Scientist: The target is a bacterial DNA-binding protein, with this sequence: MNRAELQKLSRLRAREAKTLLDTGYFCGSYYLMGYAVECALKAVIARRTQRYDFPNKKLAIESHSHDLACLLRAAGLQEKFDLALRGAPELRNHWRQIWQWNGGWRYTLNVSEAQARDFHHACTDRKYGLLSWLKAYW

The starting minibinder is: HSPQEAIELAFEFARKLDEKFEEEAKSGGSDSDLEEFLAFHREFEQLIIEALVLLVAEAKREQREKQ

The two are predicted to dock like this:
Amino acid sequence: MNRAELQKLSRLRAREAKTLLDTGYFCGSYYLMGYAVECALKAVIARRTQRYDFPNKKLAIESHSHDLACLLRAAGLQEKFDLALRGAPELRNHWRQIWQWNGGWRYTLNVSEAQARDFHHACTDRKYGLLSWLKAYW
Amino acid sequence: HSPQEAIELAFEFARKLDEKFEEEAKSGGSDSDLEEFLAFHREFEQLIIEALVLLVAEAKREQREKQ
Repeated sequence: MNRAELQKLSRLRAREAKTLLDTGYFCGSYYLMGYAVECALKAVIARRTQRYDFPNKKLAIESHSHDLACLLRAAGLQEKFDLALRGAPELRNHWRQIWQWNGGWRYTLNVSEAQARDFHHACTDRKYGLLSWLKAYW
Repeated sequence: HSPQEAIELAFEFARKLDEKFEEEAKSGGSDSDLEEFLAFHREFEQLIIEALVLLVAEAKREQREKQ
């Protein structure tokens, strides 16, 4: 899947996550919202690969990971993200809610409405949402 | 099974699949074995996404019925 397709998919999954959230399907919303962030990170990786045509086996494996922290490293964004975290307590609070999504939690059935809403906000907030931050680089 | 029950069953299986993927990646199996496992994992994950998209369509019908 190319960069442009991943960007479109990220936006679509975020809208679908909102629909599920508003209709009470909280674990489905949680899954799709995290998937939208993953797609955005993969779009950045696709952009990076287009500029440098020498992927290695480790990068290929990390690109298929659902670990958002691993994907941030594979996207080459770690230093920029660390700097952004130091400068924005709100982004730190949002990341604290998001980073566990791929640590086996994306398939959790035990998602409350509050958890799903807070997660969606942590990703999509216009000023301090993780997805909003990623859109500068995708 | 209802769509929600089907998604719950798929999530349980997907968690087991993730655990197996992490084990295979860490053990350093052959490139062929790892690629075959990744292909299966992608296919199953696509089925979960398709099921969730169908749920979105149902959720949208529910919203229209309440207007």

Every structure and every effect on binding here is a computer prediction, not a measurement.

How would you characterise the binding of a mutant with A14W, R42N and L52F?

Colleague: It is predicted to be impaired. On the binder's second helix, F52 keeps leucine's contacts with target Y31 and L32 and adds G28. On the first, W14 still meets target Y107, but binder R15 loses that residue and F11 loses Y31. The larger rings may crowd their neighbours. N42, like the arginine, only grazes target H64.

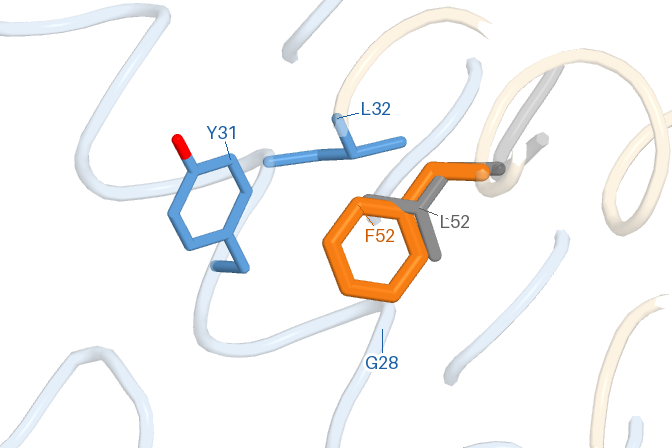
L52F beside target G28, Y31 and L32, with the old side chain gray, the new one orange and target residues blue. The close-ups each come from a single predicted structure, whose polar contacts are dashed; some don't hold up in repeat predictions, and the text doesn't count them.

Scientist: Would Q4M, E45T, I48V and K60N compromise the binder's hold?

Colleague: Very likely, and severely: no reliable bound structure emerges. Binder positions 4 and 60 were marginal, but E45 hydrogen-bonded to target H66 and Y107 and formed a salt bridge with R106, while I48 lay against Y31 and Y107. Losing that charge and trimming the isoleucine are the plausible causes.

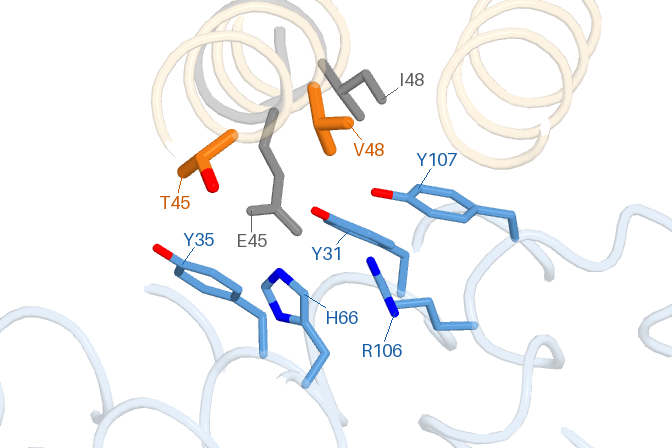
E45T and I48V overlaid on the earlier pose, near target Y31, H66, R106 and Y107.

Scientist: Does the mutant with V56A and A59F bind more tightly than the current lead?

Colleague: No, far less tightly by prediction, with no dependable placement. Late in the binder's second helix, V56 covered target E16, T19 and L20, and A59 met T23 and Y25. Alanine may leave a gap, and a rigid phenyl ring may fit poorly.

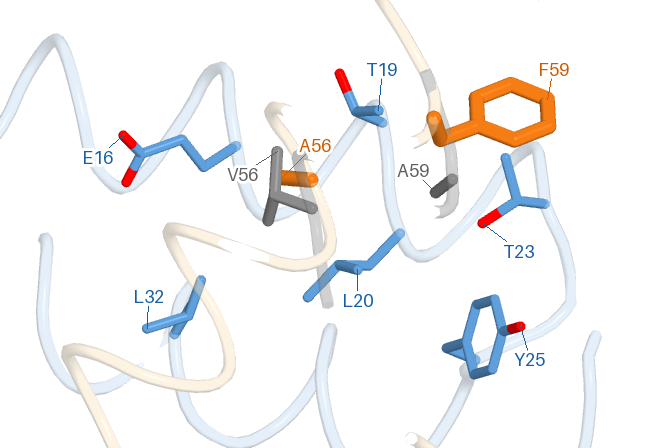
V56A and A59F with target E16, T19, L20, T23 and Y25.

Scientist: What is the outcome of Q4A, L38I, L52Q and L55M?

Colleague: Predicted binding is greatly impaired, and the complex is unresolved. Binder Q4 and L38 made little contact, whereas L52 rested on target Y31 and L32, and L55 on L20 and Y25. A polar glutamine in that greasy patch is my main suspect, though it isn't tested alone.

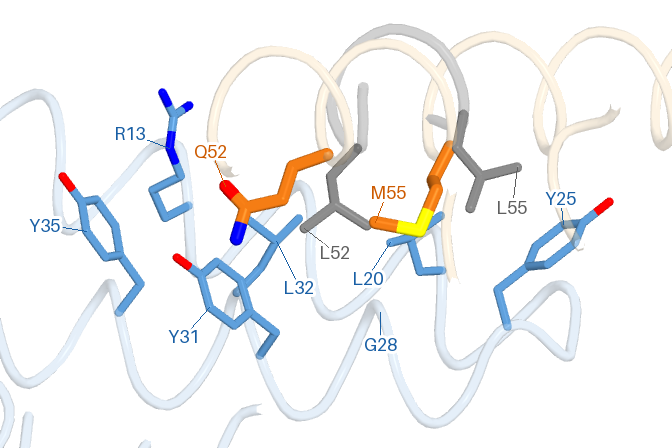
L52Q and L55M overlaid on the earlier pose, near target L20, Y25, Y31 and L32.

Scientist: Would A14V with R15M loosen the hold?

Colleague: Unlikely; it probably stays about the same, so the starting design remains the lead. Binder V14 loses alanine's contact with target Y107, and M15 gives up arginine's hydrogen bond to that residue's backbone. Binder E45 also loses its salt bridge to target R106. The contacts don't explain why this costs so little.

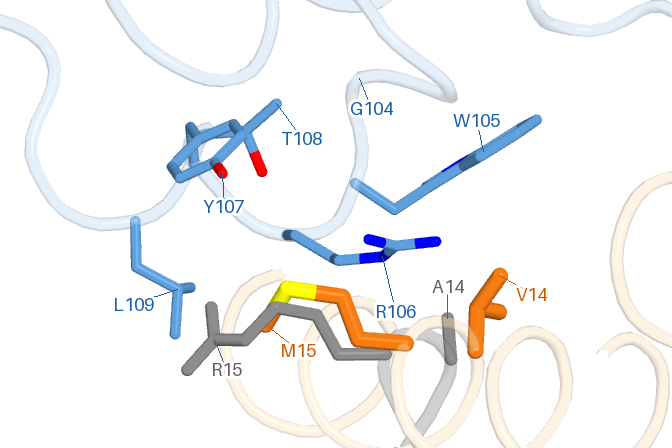
A14V and R15M beside target R106 and Y107.

Scientist: Does the mutant with Q4R and A14G bind more tightly?

Colleague: Yes, it is predicted to, and it becomes the current lead. Near the start of the binder's first helix, R4 lies against target Y25, which glutamine only brushed; arginine's long, flat-tipped side chain suits an aromatic ring. G14 retains just a faint contact with target Y107, and binder E45 loses its hydrogen bond there. The new Y25 contact may outweigh those losses, but both mutations carry forward.

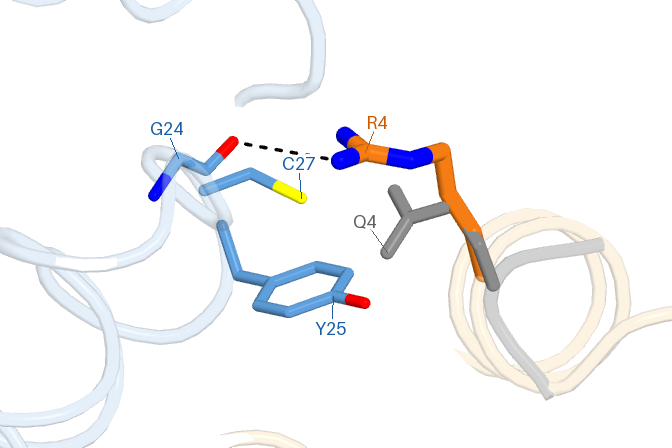
Q4R with target G24, Y25 and C27.

Scientist: How do G14A, H41Q, E45Y and A59S affect binding?

Colleague: They are expected to impair it badly, leaving no trustworthy pose. Binder H41 hydrogen-bonded to target H64, and E45 engaged H66 and R106; a bulky, neutral tyrosine cannot replace that salt bridge. Serine also adds polarity where binder A59 met target T23 and Y25. G14A merely restores the starting residue.

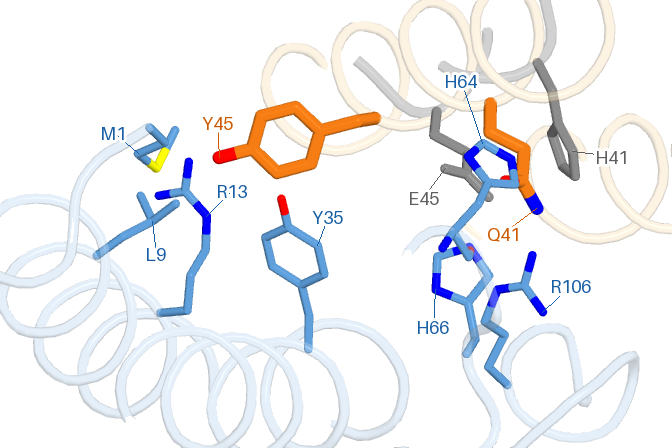
E45Y and H41Q overlaid on the earlier pose, near target H64, H66 and R106.

Scientist: Would F21T, H41D, L52Y and E62I weaken the grip?

Colleague: Probably, and drastically; the binder finds no convincing position. F21 touched target I61 and H64, H41 bonded to H64, and E62 bonded to Y25. All are replaced, while binder Y52 would bring a large polar ring to target Y31 and L32. The blame can't be divided.

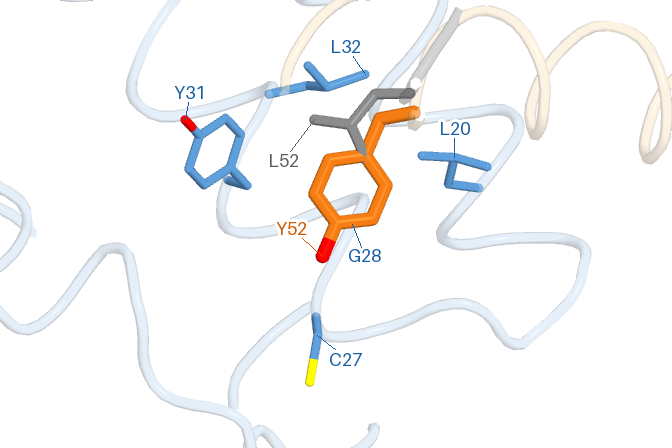
L52Y with target G28, Y31 and L32.

Scientist: Does the mutant with R15M and L55F bind more tightly than the lead?

Colleague: No, predicted binding is far weaker, without a credible complex. M15 cannot make arginine's hydrogen bond to target Y107, and F55 enlarges the binder leucine that met target L20 and Y25. R15M was tolerated alongside A14V, which casts suspicion on L55F or the combination.

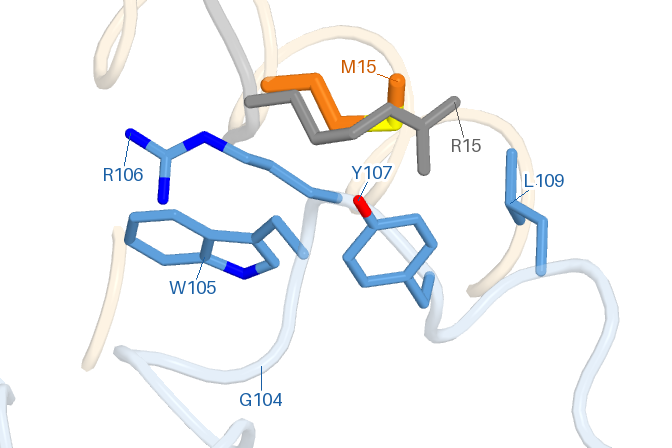
R15M near target R106, Y107 and L109.

Scientist: How would you characterise E8D, R15A, E45D and K60R together?

Colleague: Predicted binding improves, and all four enter the current lead. Binder D45 keeps glutamate's links to target H66 and R106 and adds hydrogen bonds to Y31 and Y107, so the shorter acid seems better placed. Binder D8 gains a hydrogen bond to target Y25 while still touching L109, and R60 adds one to T19. These gains may offset A15 losing the bond to target Y107, and weaker contact around target K57, I61 and H64.

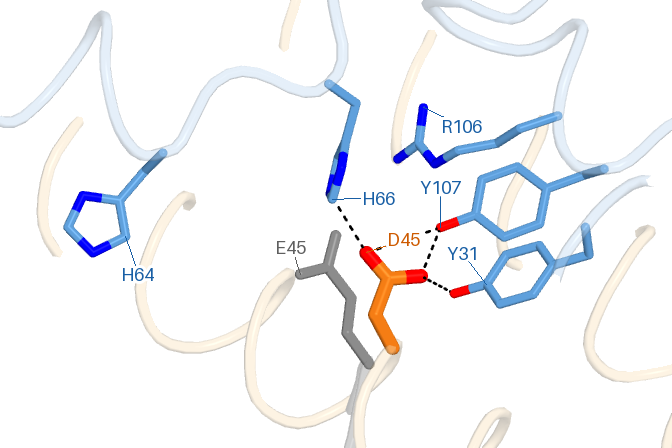
E45D among target Y31, H66, R106 and Y107.

Scientist: Would D8E, D18Q and L55F compromise the hold?

Colleague: Yes, they likely would. Binder E8 still touches target L109 but loses the hydrogen bond to Y25. Neutral Q18 replaces aspartate's salt bridge to target R106 with a hydrogen bond and loses the bond to the G104 backbone. F55 touches target Y25 as leucine did, so the polar losses are the visible explanation.

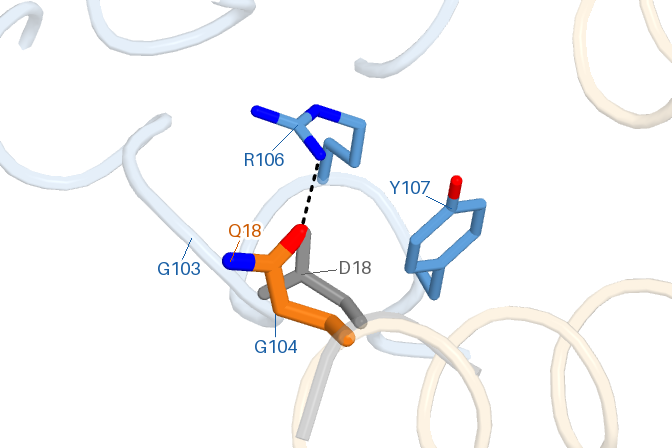
D18Q beside target G103, G104 and R106.

Scientist: Does the mutant with P3L, H41V and A59I bind more tightly?

Colleague: Yes, according to the prediction, and it becomes the current lead. Binder L3, like the proline, stays off the target, V41 surrenders histidine's hydrogen bonds to target R106 and Y107, and I59 meets T23 as alanine did. Elsewhere, binder D45 settles against target Y107 and L52 reaches G28, while Q63 leaves T23. A snugger central fit is possible, but the contacts don't clearly explain the gain.

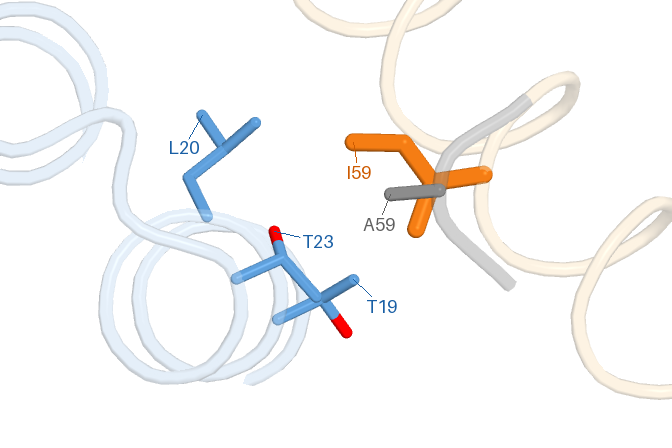
A59I with target T19, L20 and T23.

Scientist: What is the binding outcome of I7A with K26Q?

Colleague: A large predicted impairment. Binder position 26 is away from the target either way, but A7 loses isoleucine's contact with target Y25. Binder R4 and D8 also lose their hydrogen bonds to target G24 and Y25, suggesting that I7's hydrophobic bulk steadies this end of the first helix.

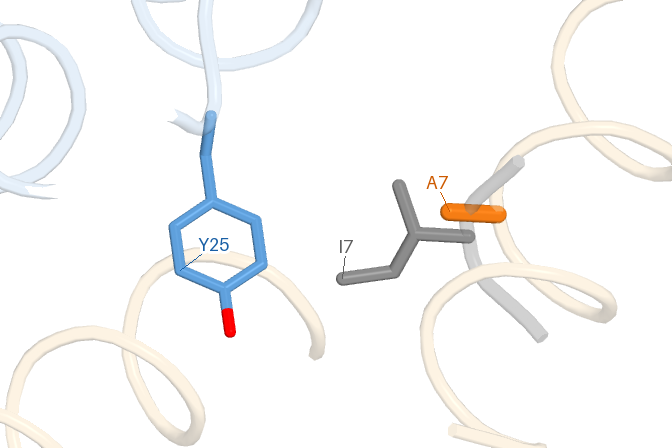
I7A beside target Y25.

Scientist: Would F11L, D18K, L55I and V56A loosen the hold?

Colleague: Yes, probably by a lot. Binder F11 spanned target C27, G28, Y31, Y107 and L109; leucine reaches only the last two. K18 loses the bond to the target's G104 backbone and brings positive charge near R106. I55 slips off target Y25, and A56 loses T19. The lost aromatic coverage may matter most, though all four shed contacts.

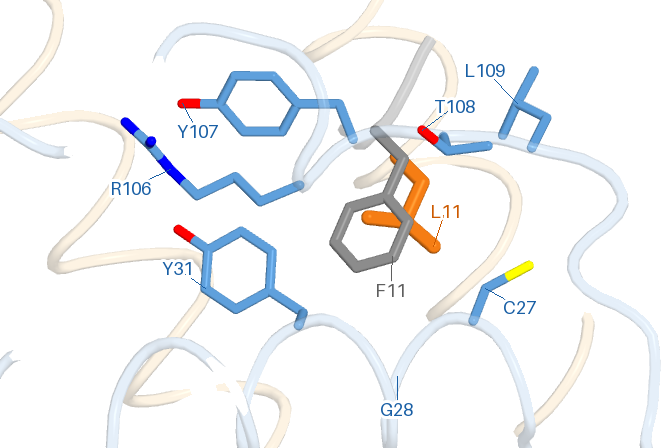
F11L among target C27, G28, Y31, Y107 and L109.

Scientist: Does the mutant with F11M, A15Y, F44V and D45E bind more tightly?

Colleague: No, much less tightly in the prediction, and the binder shifts. M11 abandons phenylalanine's site for target W105, Y15 reaches L109, and V44 loses Y107. E45 keeps only target H66 from aspartate's network. Glutamate served in earlier leads, so removing the binder's two phenylalanines may contribute heavily.

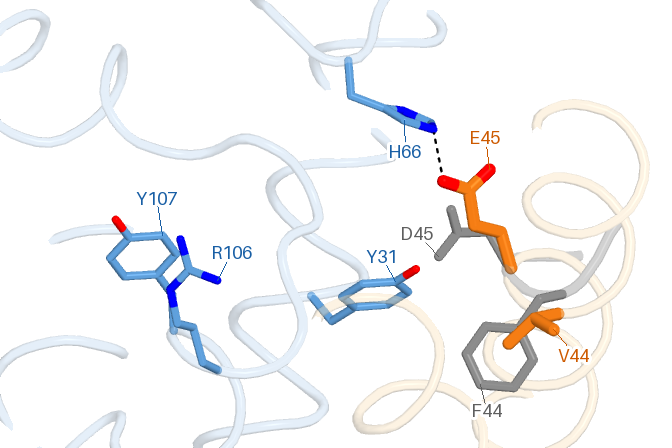
D45E and F44V with target Y31, H66, R106 and Y107.

Scientist: How does binding fare with R4K, G14A, A15V and L52V?

Colleague: It is predicted to suffer greatly. Binder K4 stays on target Y25 but loses arginine's hydrogen bond to the G24 backbone. V52 touches only target L32, where leucine also reached Y25, G28 and Y31, so it looks too short. A14 makes no lasting contact, and V15's new contact with target R106 apparently cannot compensate.

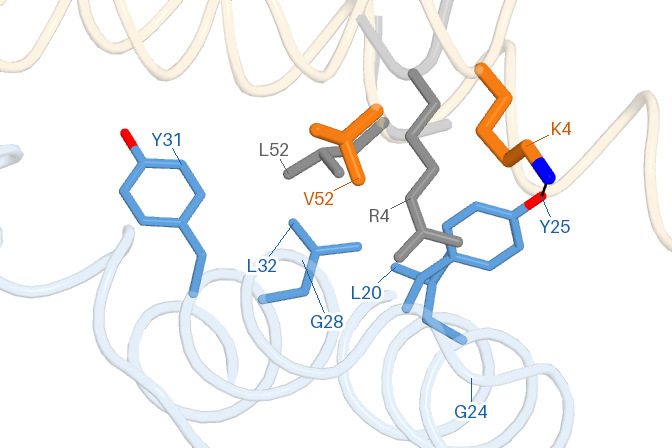
L52V and R4K with target G24, Y25, G28, Y31 and L32.

Scientist: Would E23D, R42D and I49E compromise the grip?

Colleague: Yes, that is likely. Binder position 23 remains off the target, and 42 still only skims target H64 and H66. E49 gains a salt bridge with target R13 and keeps Y35, but loses Y31. Shielding a charge from water beside those rings may cost more than the bridge repays, although R42D could contribute.

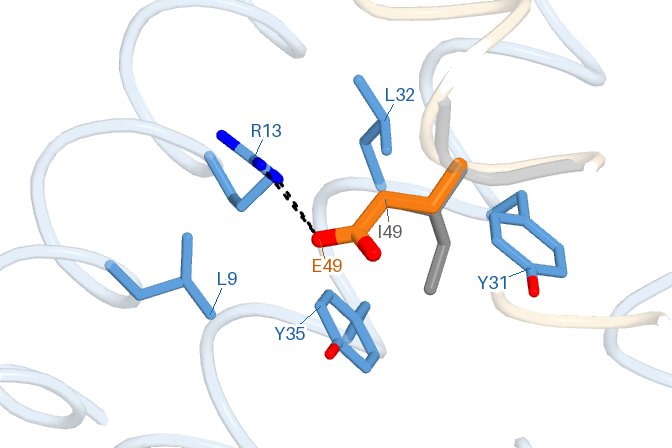
I49E near target R13, Y31 and Y35.

Scientist: Does the mutant with S27R, R42D and I48L bind more tightly?

Colleague: No, it is expected to bind less tightly. Binder R27 stays clear of the target, D42 gains a hydrogen bond to target H66, and L48 keeps isoleucine's contacts with Y31 and Y107. However, binder R4, I7 and D8 lose interactions with target G24 and Y25. Leucine's different branching might nudge the first helix, but R42D again clouds the cause.

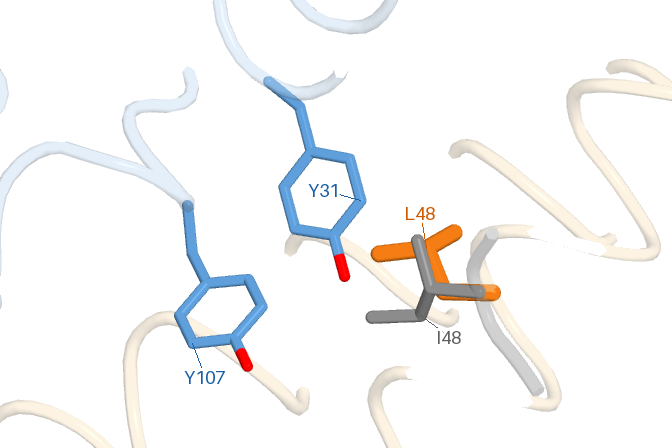
I48L with target Y31 and Y107.

Scientist: Which design is best overall?

Colleague: The current lead, carrying P3L, Q4R, E8D, A14G, R15A, H41V, E45D, A59I and K60R. It has a confidently modelled interface and is predicted to bind far better than the start: HSLREAIDLAFEFGAKLDEKFEEEAKSGGSDSDLEEFLAFVREFDQLIIEALVLLVAEIRREQREKQ

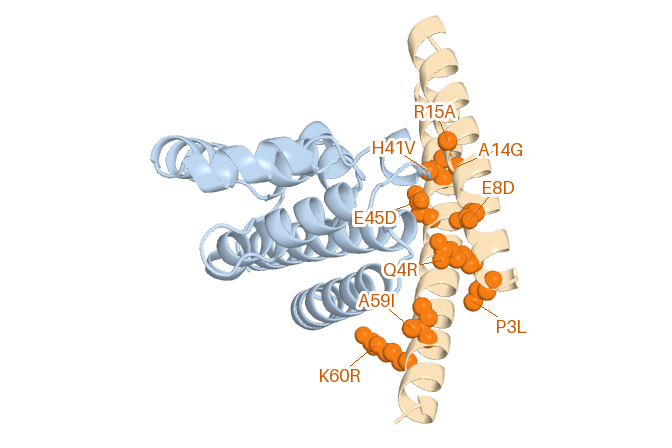
The final complex, with the target pale blue, the binder pale orange and side chains that differ from the start as orange spheres.

Scientist: What does this target want from a binder?

Colleague: The predictions favor hydrophobic coverage of target Y25, Y31, L32 and Y107. On the binder, that means aromatics at 11 and 44, isoleucines at 7, 48 and 49, and leucine at 52, with L55, V56 and I59 continuing along the target helix around L20 and T23.

They also favor well-placed polar anchors: binder D45 among target Y31, H66, R106 and Y107, D18 by G104, R4 and D8 at G24 and Y25, and R60 at T19. Small residues suffice at binder positions 14 and 15.

They disfavor shrinking the hydrophobic anchors, putting rings at binder positions 52 or 55, adding polarity at 49 or 52, and removing the acids at 18 or 45. Since the mutations came in groups, each single-position preference remains an inference.